# A nanobody against a mycobacterial helix-turn-helix protein

Our target was a helix-turn-helix domain-containing protein from Mycobacteriaceae: MTERHGCNSPDDSDLLTVQEAATTLRVTDRTVQRYIQQGHLKGVRLPGGRLLRVRRADVEALAKAVAL

Our starting nanobody was this: QVQLVESGGGLVQAGDSLRLSCAASGLTSSILAMGWFRQAPGREREFVASISWISGITYGTDSVKGRFAISRDNAKNTMYLQMNSLKPEDTAVYYCAATAMTPGGEFKRYWGQGTQVTVSS

Backbone model:
């Protein structure tokens, strides 16, 4: 049984690129983008608005959720 | 916010096949994965197989490898377990499970009621 707990913001390794998230989840970059599009993973845009990141903690929680 | 209903269980002989279905309803757009667990009398519930809803990646326990296949029909929000070459050891109540994201951003697991599979010698 998997339960997501409250967020803490650890230091400097908190944001991942789409490619890094895809590697962690063992899926394609496109699948990560679909997770973001469908609201399963929250996308974070850096200043300038075109660079997309995701939080490491959210990726790890998603990995546990999909593994049942 | 997700309801799961299993069907397709029954009594069969060793070597037969069965196909289990699990229909999901409710907030189905939030489903991240679905899978099957089973529980035999006097034993703990054990994982059988699962499918990641977005990626389609499947997982399965070693004892059913090559005999059971999991699949899904996106249009019907339904997952299937094709069980071939059934053995008496496969006798159990089979439970559908799903993990879904709540509106608050948390992941929760949901369970069906279970369907009995009995394999006689």
């Amino acid at each position: 049984m998997t339960e997501r707990h409250g967020c803490n913001s650890p230091d400097d390794s908190d944001l991942l690129t789409v490619q890094e998230a895809a590697t962690t989840l063992r899926v394609t970059d496109r699948t990560v983008q679909r997770y973001i599009q469908q609201g399963h993973l929250k996308g974070v845009r850096l200043p300038g608005g075109r660079l997309l990141r995701v939080r490491r903690a959210d990726v790890e929680a998603l990995a546990k959720a999909v593994a049942l | 916010q997700v309801q799961l209903v299993e069907s397709g269980g029954g009594l069969v002989q060793a070597g037969d096949s069965l196909r289990l279905s699990c229909a999901a309803s409710g907030l189905t757009s939030s489903i991240l994965a679905m899978g099957w667990f089973r529980q035999a009398p006097g034993r703990e519930r054990e994982f059988v197989a699962s499918i990641s809803w977005i990626s389609g990646i499947t997982y399965g326990t070693d004892s059913v490898k090559g005999r059971f296949a999991i699949s899904r029909d996106n249009a019907k929000n339904t997952m299937y377990l094709q069980m071939n070459s059934l053995k008496p050891e496969d006798t159990a109540v089979y439970y559908c499970a799903a993990t879904a994201m709540t509106p608050g951003g948390e992941f929760k697991r949901y369970w069906g009621q279970g369907t009995q599979v009995t394999v006689s010698s």

The site ran from target Arg34 and Tyr35, through a loop carrying His40, to a helix bearing Ala61, Leu62, Ala65 and Val66, and ended at Leu68. All three of the nanobody's binding loops, the CDRs, reached it. I'll number residues sequentially, without an antibody scheme.

Every structure and effect on binding here came from prediction, so take them as plausible guesses that nobody measured. At each step, a script made substitutions in the best design so far, which I'll call the template.

## Around His40 and the Ala65 helix

We began with binder isoleucine 31 to arginine and threonine 99 to isoleucine. Ile31 had no steady contact, while Thr99 lay against target Ala65 and hydrogen-bonded to its backbone. The pair was expected to hurt badly. No reliable complex emerged, perhaps because isoleucine lacks a hydroxyl, though the arginine could also have been responsible.

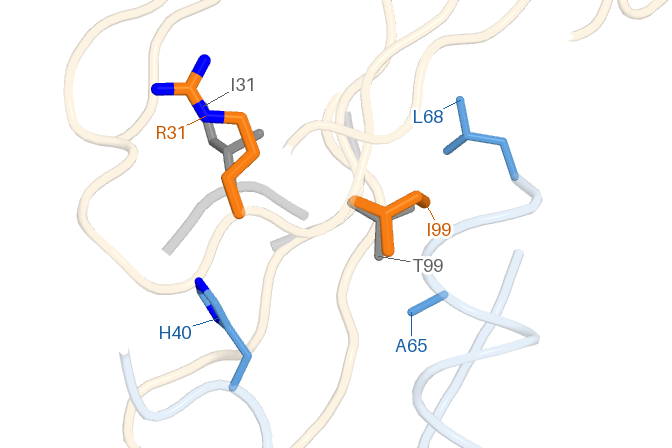
Isoleucine 31 to arginine and threonine 99 to isoleucine, overlaid on the template's pose, with old side chains gray, new ones orange, and target His40, Ala65 and Leu68 blue. Dashes in these pictures mark polar contacts in a single prediction; the text counts only contacts that most of the models share.

Next came leucine 32 to glycine and isoleucine 57 to leucine. Binder Leu32 rested on target His40 and Leu62, and Ile57 grazed Arg26 and Val27. This too was expected to hurt greatly, with the nanobody's placement left uncertain. Stripping away a hydrophobic side chain at 32 seemed the likelier cause.

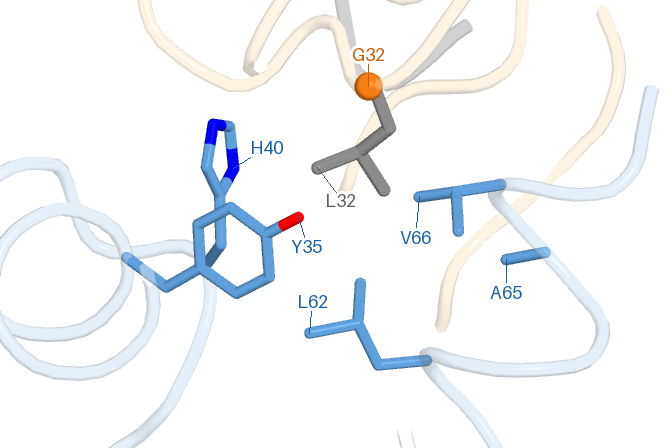
Leucine 32 to glycine, with target Tyr35, His40, Leu62 and Val66.

Then we took phenylalanine 107 to tyrosine, where the binder's ring covered target Ala61, Leu62 and Ala65. Predicted binding was about the same, so the template stayed. Tyrosine kept those contacts and added a hydrogen bond to the His40 backbone, which may only have repaid the cost of removing water from its hydroxyl.

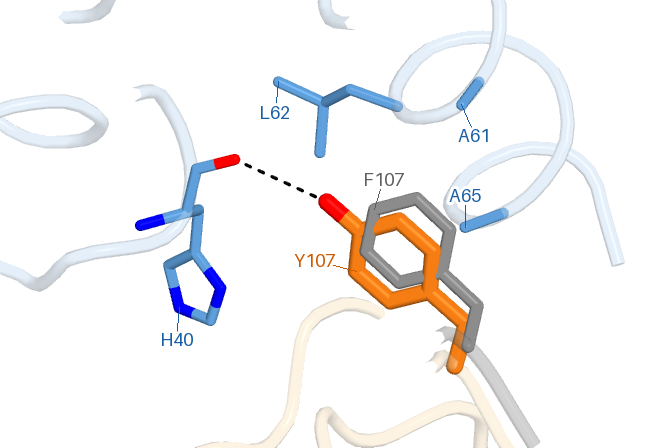
Phenylalanine 107 to tyrosine, with target His40, Ala61, Leu62 and Ala65.

The following step paired leucine 32 to methionine with serine 55 to threonine. Binder Leu32 sat on target His40 and Leu62, while Ser55 brushed Val27 and Thr31. We could expect this to hurt a great deal, and no dependable pose came back. Methionine may have fitted leucine's space poorly, or threonine may have crowded its neighbors.

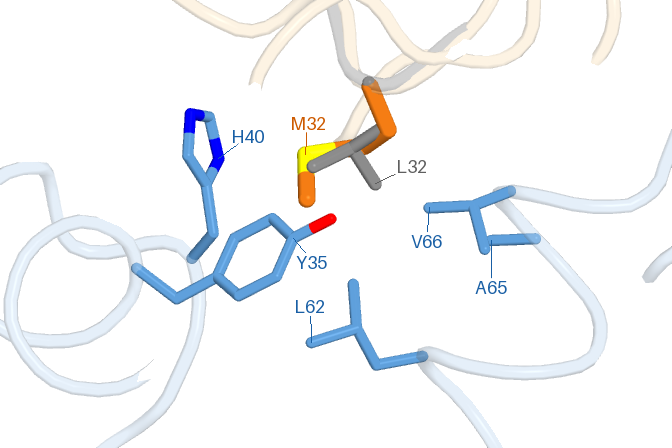
Leucine 32 to methionine, overlaid on the template's pose near target His40, Leu62 and Val66.

## Leu68 and the Thr31 edge

Binder Ser50 touched target Leu68, and we changed serine 50 to leucine. The substitution was expected to hurt severely. The complex became uncertain, which suggested too little room for a large side chain, even beside a hydrophobic partner.

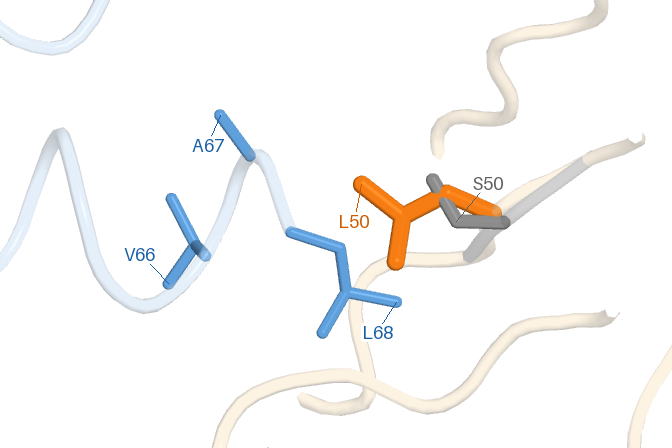
Serine 50 to leucine, overlaid on the template's pose near target Val66 and Leu68.

With methionine 34 to valine, we altered a binder residue that only skimmed target Leu68. Again the change was expected to hurt heavily, with no trustworthy pose. So faint a contact didn't explain that, but this position usually points into a nanobody's core and may have supported CDR1.

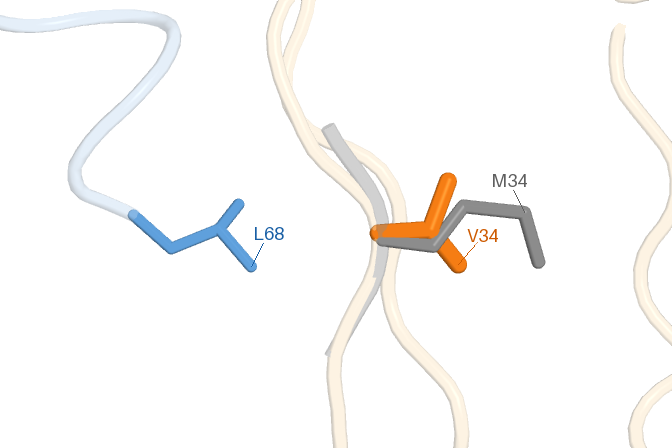
Methionine 34 to valine, overlaid on the template's pose beside target Leu68.

Next we tried serine 55 to alanine, where the binder lightly met target Val27 and Thr31. This was expected to help, and it became the template. Alanine made the same faint contacts, so they offered no explanation, although shedding a hydroxyl may have suited a partly covered spot.

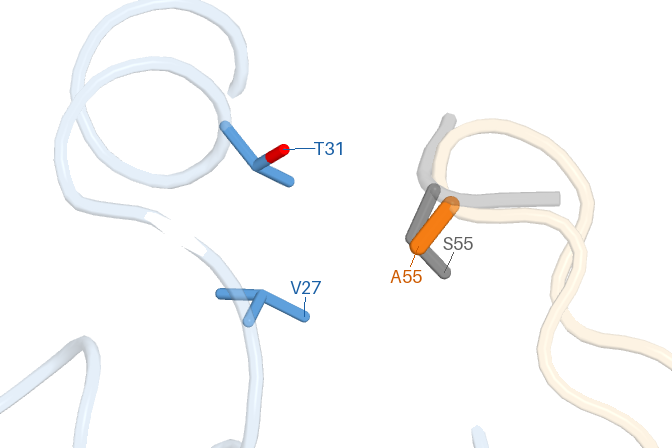
Serine 55 to alanine, with target Val27 and Thr31.

We then combined serine 50 to valine with serine 52 to isoleucine. In the binder, Ser50 lay against target Leu68, and Ser52 just reached Val66. Together they were expected to hurt sharply. No convincing arrangement appeared, consistent with crowding at 50, though isoleucine could have contributed.

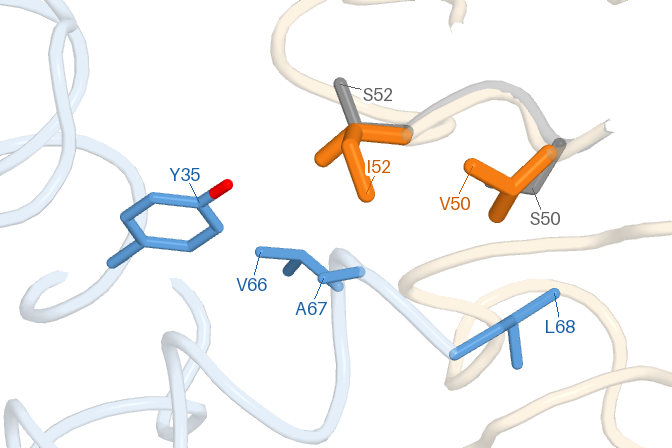
Serine 50 to valine and serine 52 to isoleucine, overlaid on the template's pose near target Tyr35, Val66 and Leu68.

## CDR3 and the rim of the site

Binder Met101 leaned on target His40, and the next step was methionine 101 to arginine. It was expected to make little difference and wasn't kept. Arginine gave up the His40 contact for a hydrogen bond to the Gly39 backbone, apparently an even trade.

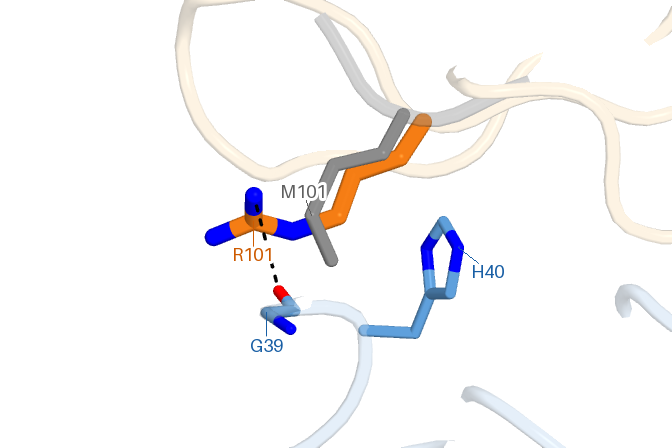
Methionine 101 to arginine, with target Gly39 and His40.

Then came threonine 99 to isoleucine with phenylalanine 107 to asparagine. Binder Thr99 hydrogen-bonded to target Ala65, and Phe107 covered Ala61, Leu62 and Ala65. The combination was expected to hurt badly. The pose became unreliable, plausibly because both a hydroxyl and a broad nonpolar ring had gone from the same helix.

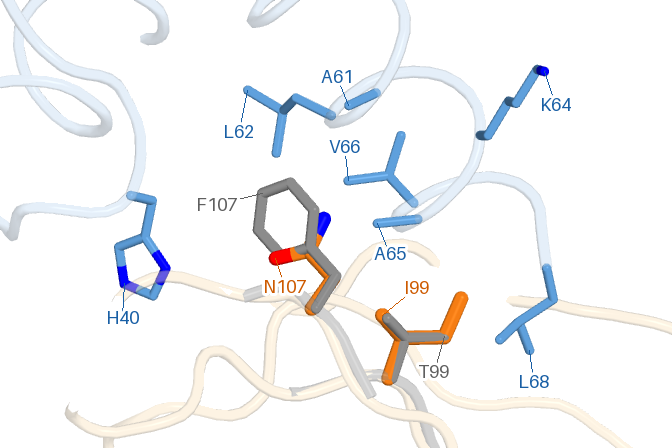
Threonine 99 to isoleucine and phenylalanine 107 to asparagine, overlaid on the template's pose near target Ala61, Leu62 and Ala65.

We followed with isoleucine 31 to valine and alanine 55 to valine. Binder Ile31 now grazed target His40, and Ala55 brushed Val27 and Thr31. This was expected to hurt, though less drastically. Val31 had no steady contact, while Val55 pressed on Thr31. Either the lost touch or the added bulk could have been the cost.

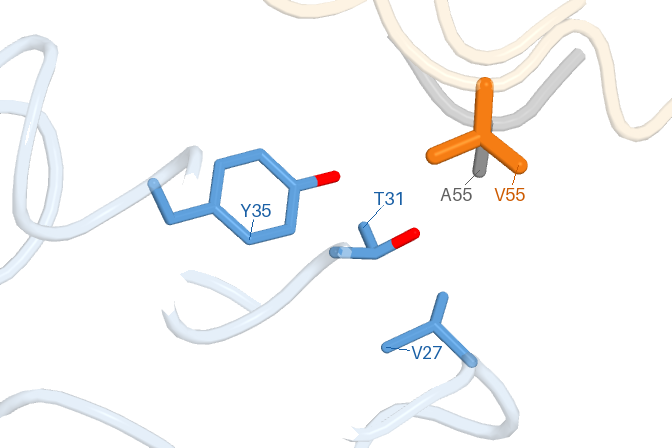
Alanine 55 to valine, with target Val27, Thr31 and Tyr35.

Another step joined isoleucine 31 to aspartate with isoleucine 57 to glycine. These binder residues made only glancing contact, Ile31 with target His40 and Ile57 with Arg26 and Val27. The pair was expected to hurt greatly, and the nanobody had no settled position. The contacts didn't account for it, but the loops may have changed shape.

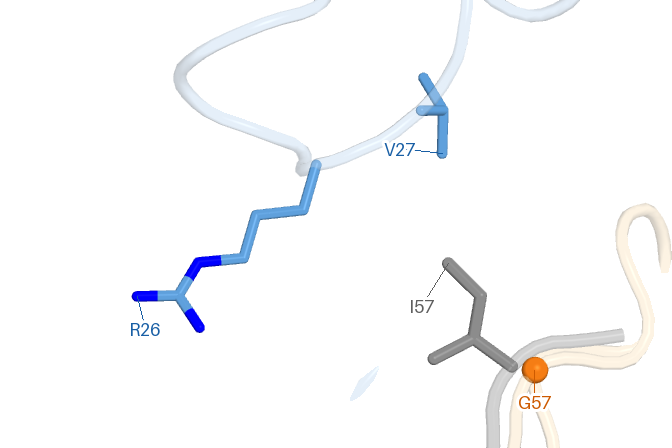
Isoleucine 57 to glycine, overlaid on the template's pose near target Arg26 and Val27.

Now take threonine 99 to serine with methionine 101 to arginine. Binder Thr99 bonded to the target's Ala65 backbone, and Met101 rested on His40. These were expected to help, and both entered the template. Ser99 kept the bond and also touched Leu68, which binder Ser50 no longer did. Arg101 bonded to the Gly39 backbone and lay along Gly39 and His40. Since arginine alone had been neutral, the gain presumably needed the smaller serine, by itself or in combination.

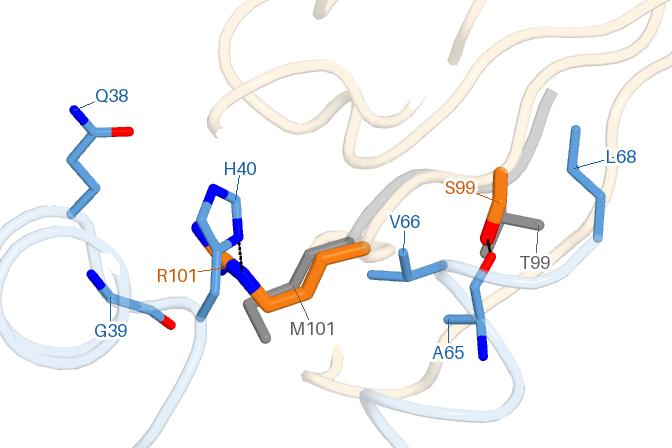
Threonine 99 to serine and methionine 101 to arginine, with target Gly39, His40, Ala65 and Leu68.

## The target's tail and the Tyr35 helix

Next were isoleucine 31 to histidine and arginine 109 to methionine. Binder Ile31 skimmed target His40, while Arg109 lay against Leu68 and hydrogen-bonded to its backbone. We could expect these to hurt severely, and no credible complex formed. Methionine's side chain couldn't donate that bond, a possible cause that we couldn't separate from the histidine.

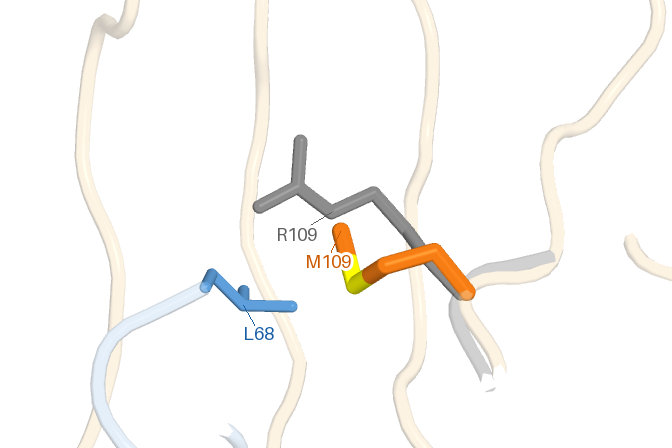
Arginine 109 to methionine, overlaid on the template's pose beside target Leu68.

We also tried alanine 33 to phenylalanine with glycine 35 to valine. Binder Ala33 nestled against target Val66 and Leu68, and Gly35 just met Leu68. This was expected to hurt heavily. The placement became doubtful, probably because the larger side chains took space the target's tail needed.

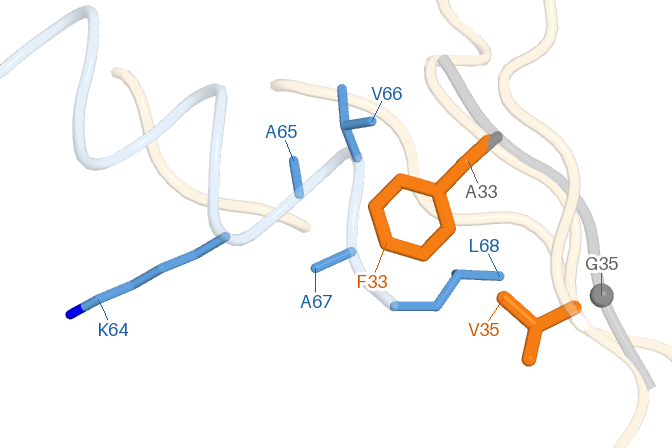
Alanine 33 to phenylalanine and glycine 35 to valine, overlaid on the template's pose near target Val66, Ala67 and Leu68.

Binder Ile54 lay across target Arg34 and Tyr35, and we changed isoleucine 54 to proline. On its own, that was expected to hurt a great deal. No reliable pose remained, and proline may have both reduced the nonpolar contact and distorted CDR2.

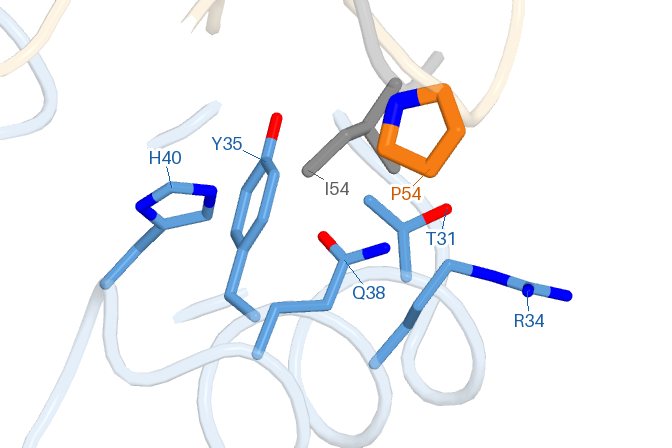
Isoleucine 54 to proline, with target Arg34, Tyr35 and His40.

Then we paired serine 52 to aspartate with arginine 109 to lysine. Binder Ser52 grazed target Val66, and Arg109 held the Leu68 backbone. The pair was expected to help greatly and became the template. Asp52 met Tyr35 with a hydrogen bond, while Lys109 preserved the hold on Leu68. Elsewhere, binder Leu32 gained Ala65 and Val66, and framework Phe37 gained Leu68, while Ser99 left Leu68 and Phe107 left Ala61. The new bond and this resettling were plausible reasons, but neither substitution was tested alone.

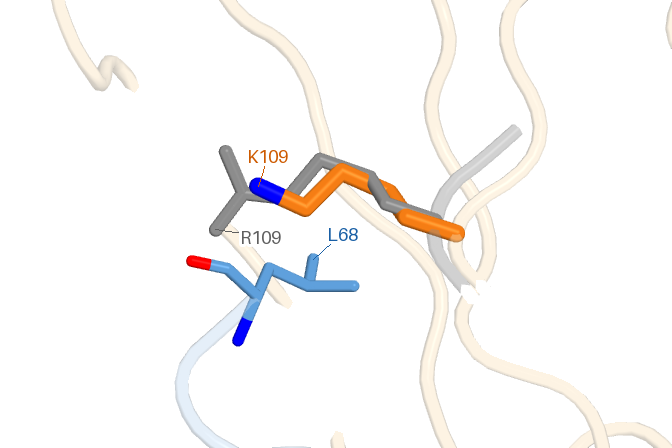
Arginine 109 to lysine, with target Leu68.

## The whole interface

That gave us the best design overall: QVQLVESGGGLVQAGDSLRLSCAASGLTSSILAMGWFRQAPGREREFVASIDWIAGITYGTDSVKGRFAISRDNAKNTMYLQMNSLKPEDTAVYYCAASARTPGGEFKKYWGQGTQVTVSS

It carried Asp52, Ala55, Ser99, Arg101 and Lys109. Its interface was confidently modelled, and its predicted binding was far better than at the start.

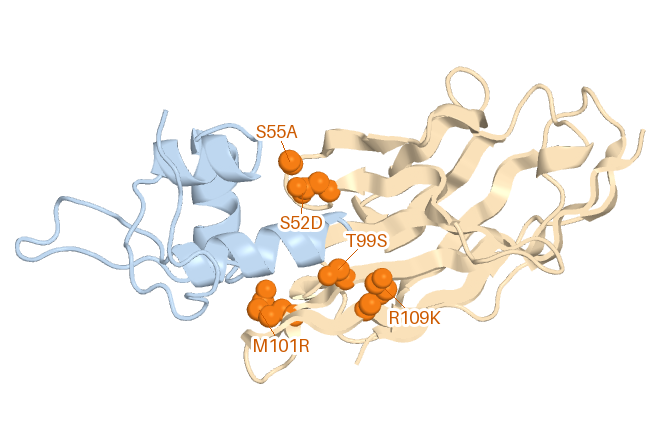
The final complex, with the target pale blue, the binder pale orange, and side chains that differ from the start as orange spheres.

So what did this target want? The predictions favored a hydrophobic center, with binder Leu32 among target Tyr35, His40, Leu62, Ala65 and Val66, an aromatic ring at 107 over Leu62 and Ala65, and Ile54 across Arg34 and Tyr35. Around it they favored hydrogen bonds: aspartate at 52 to Tyr35, a small hydroxyl side chain at 99 to the Ala65 backbone, arginine at 101 to the Gln38 to His40 loop, and lysine or arginine at 109 to the Leu68 backbone.

They also favored small residues at binder positions 33, 35 and 50, leaving room for the target's tail, and alanine at 55. They argued against leucine at 50, valine at 34 and proline at 54. Less certainly, since those substitutions came in pairs, they discouraged nonpolar residues at 99 or 109 and replacing Ile31, Leu32 or Ile57.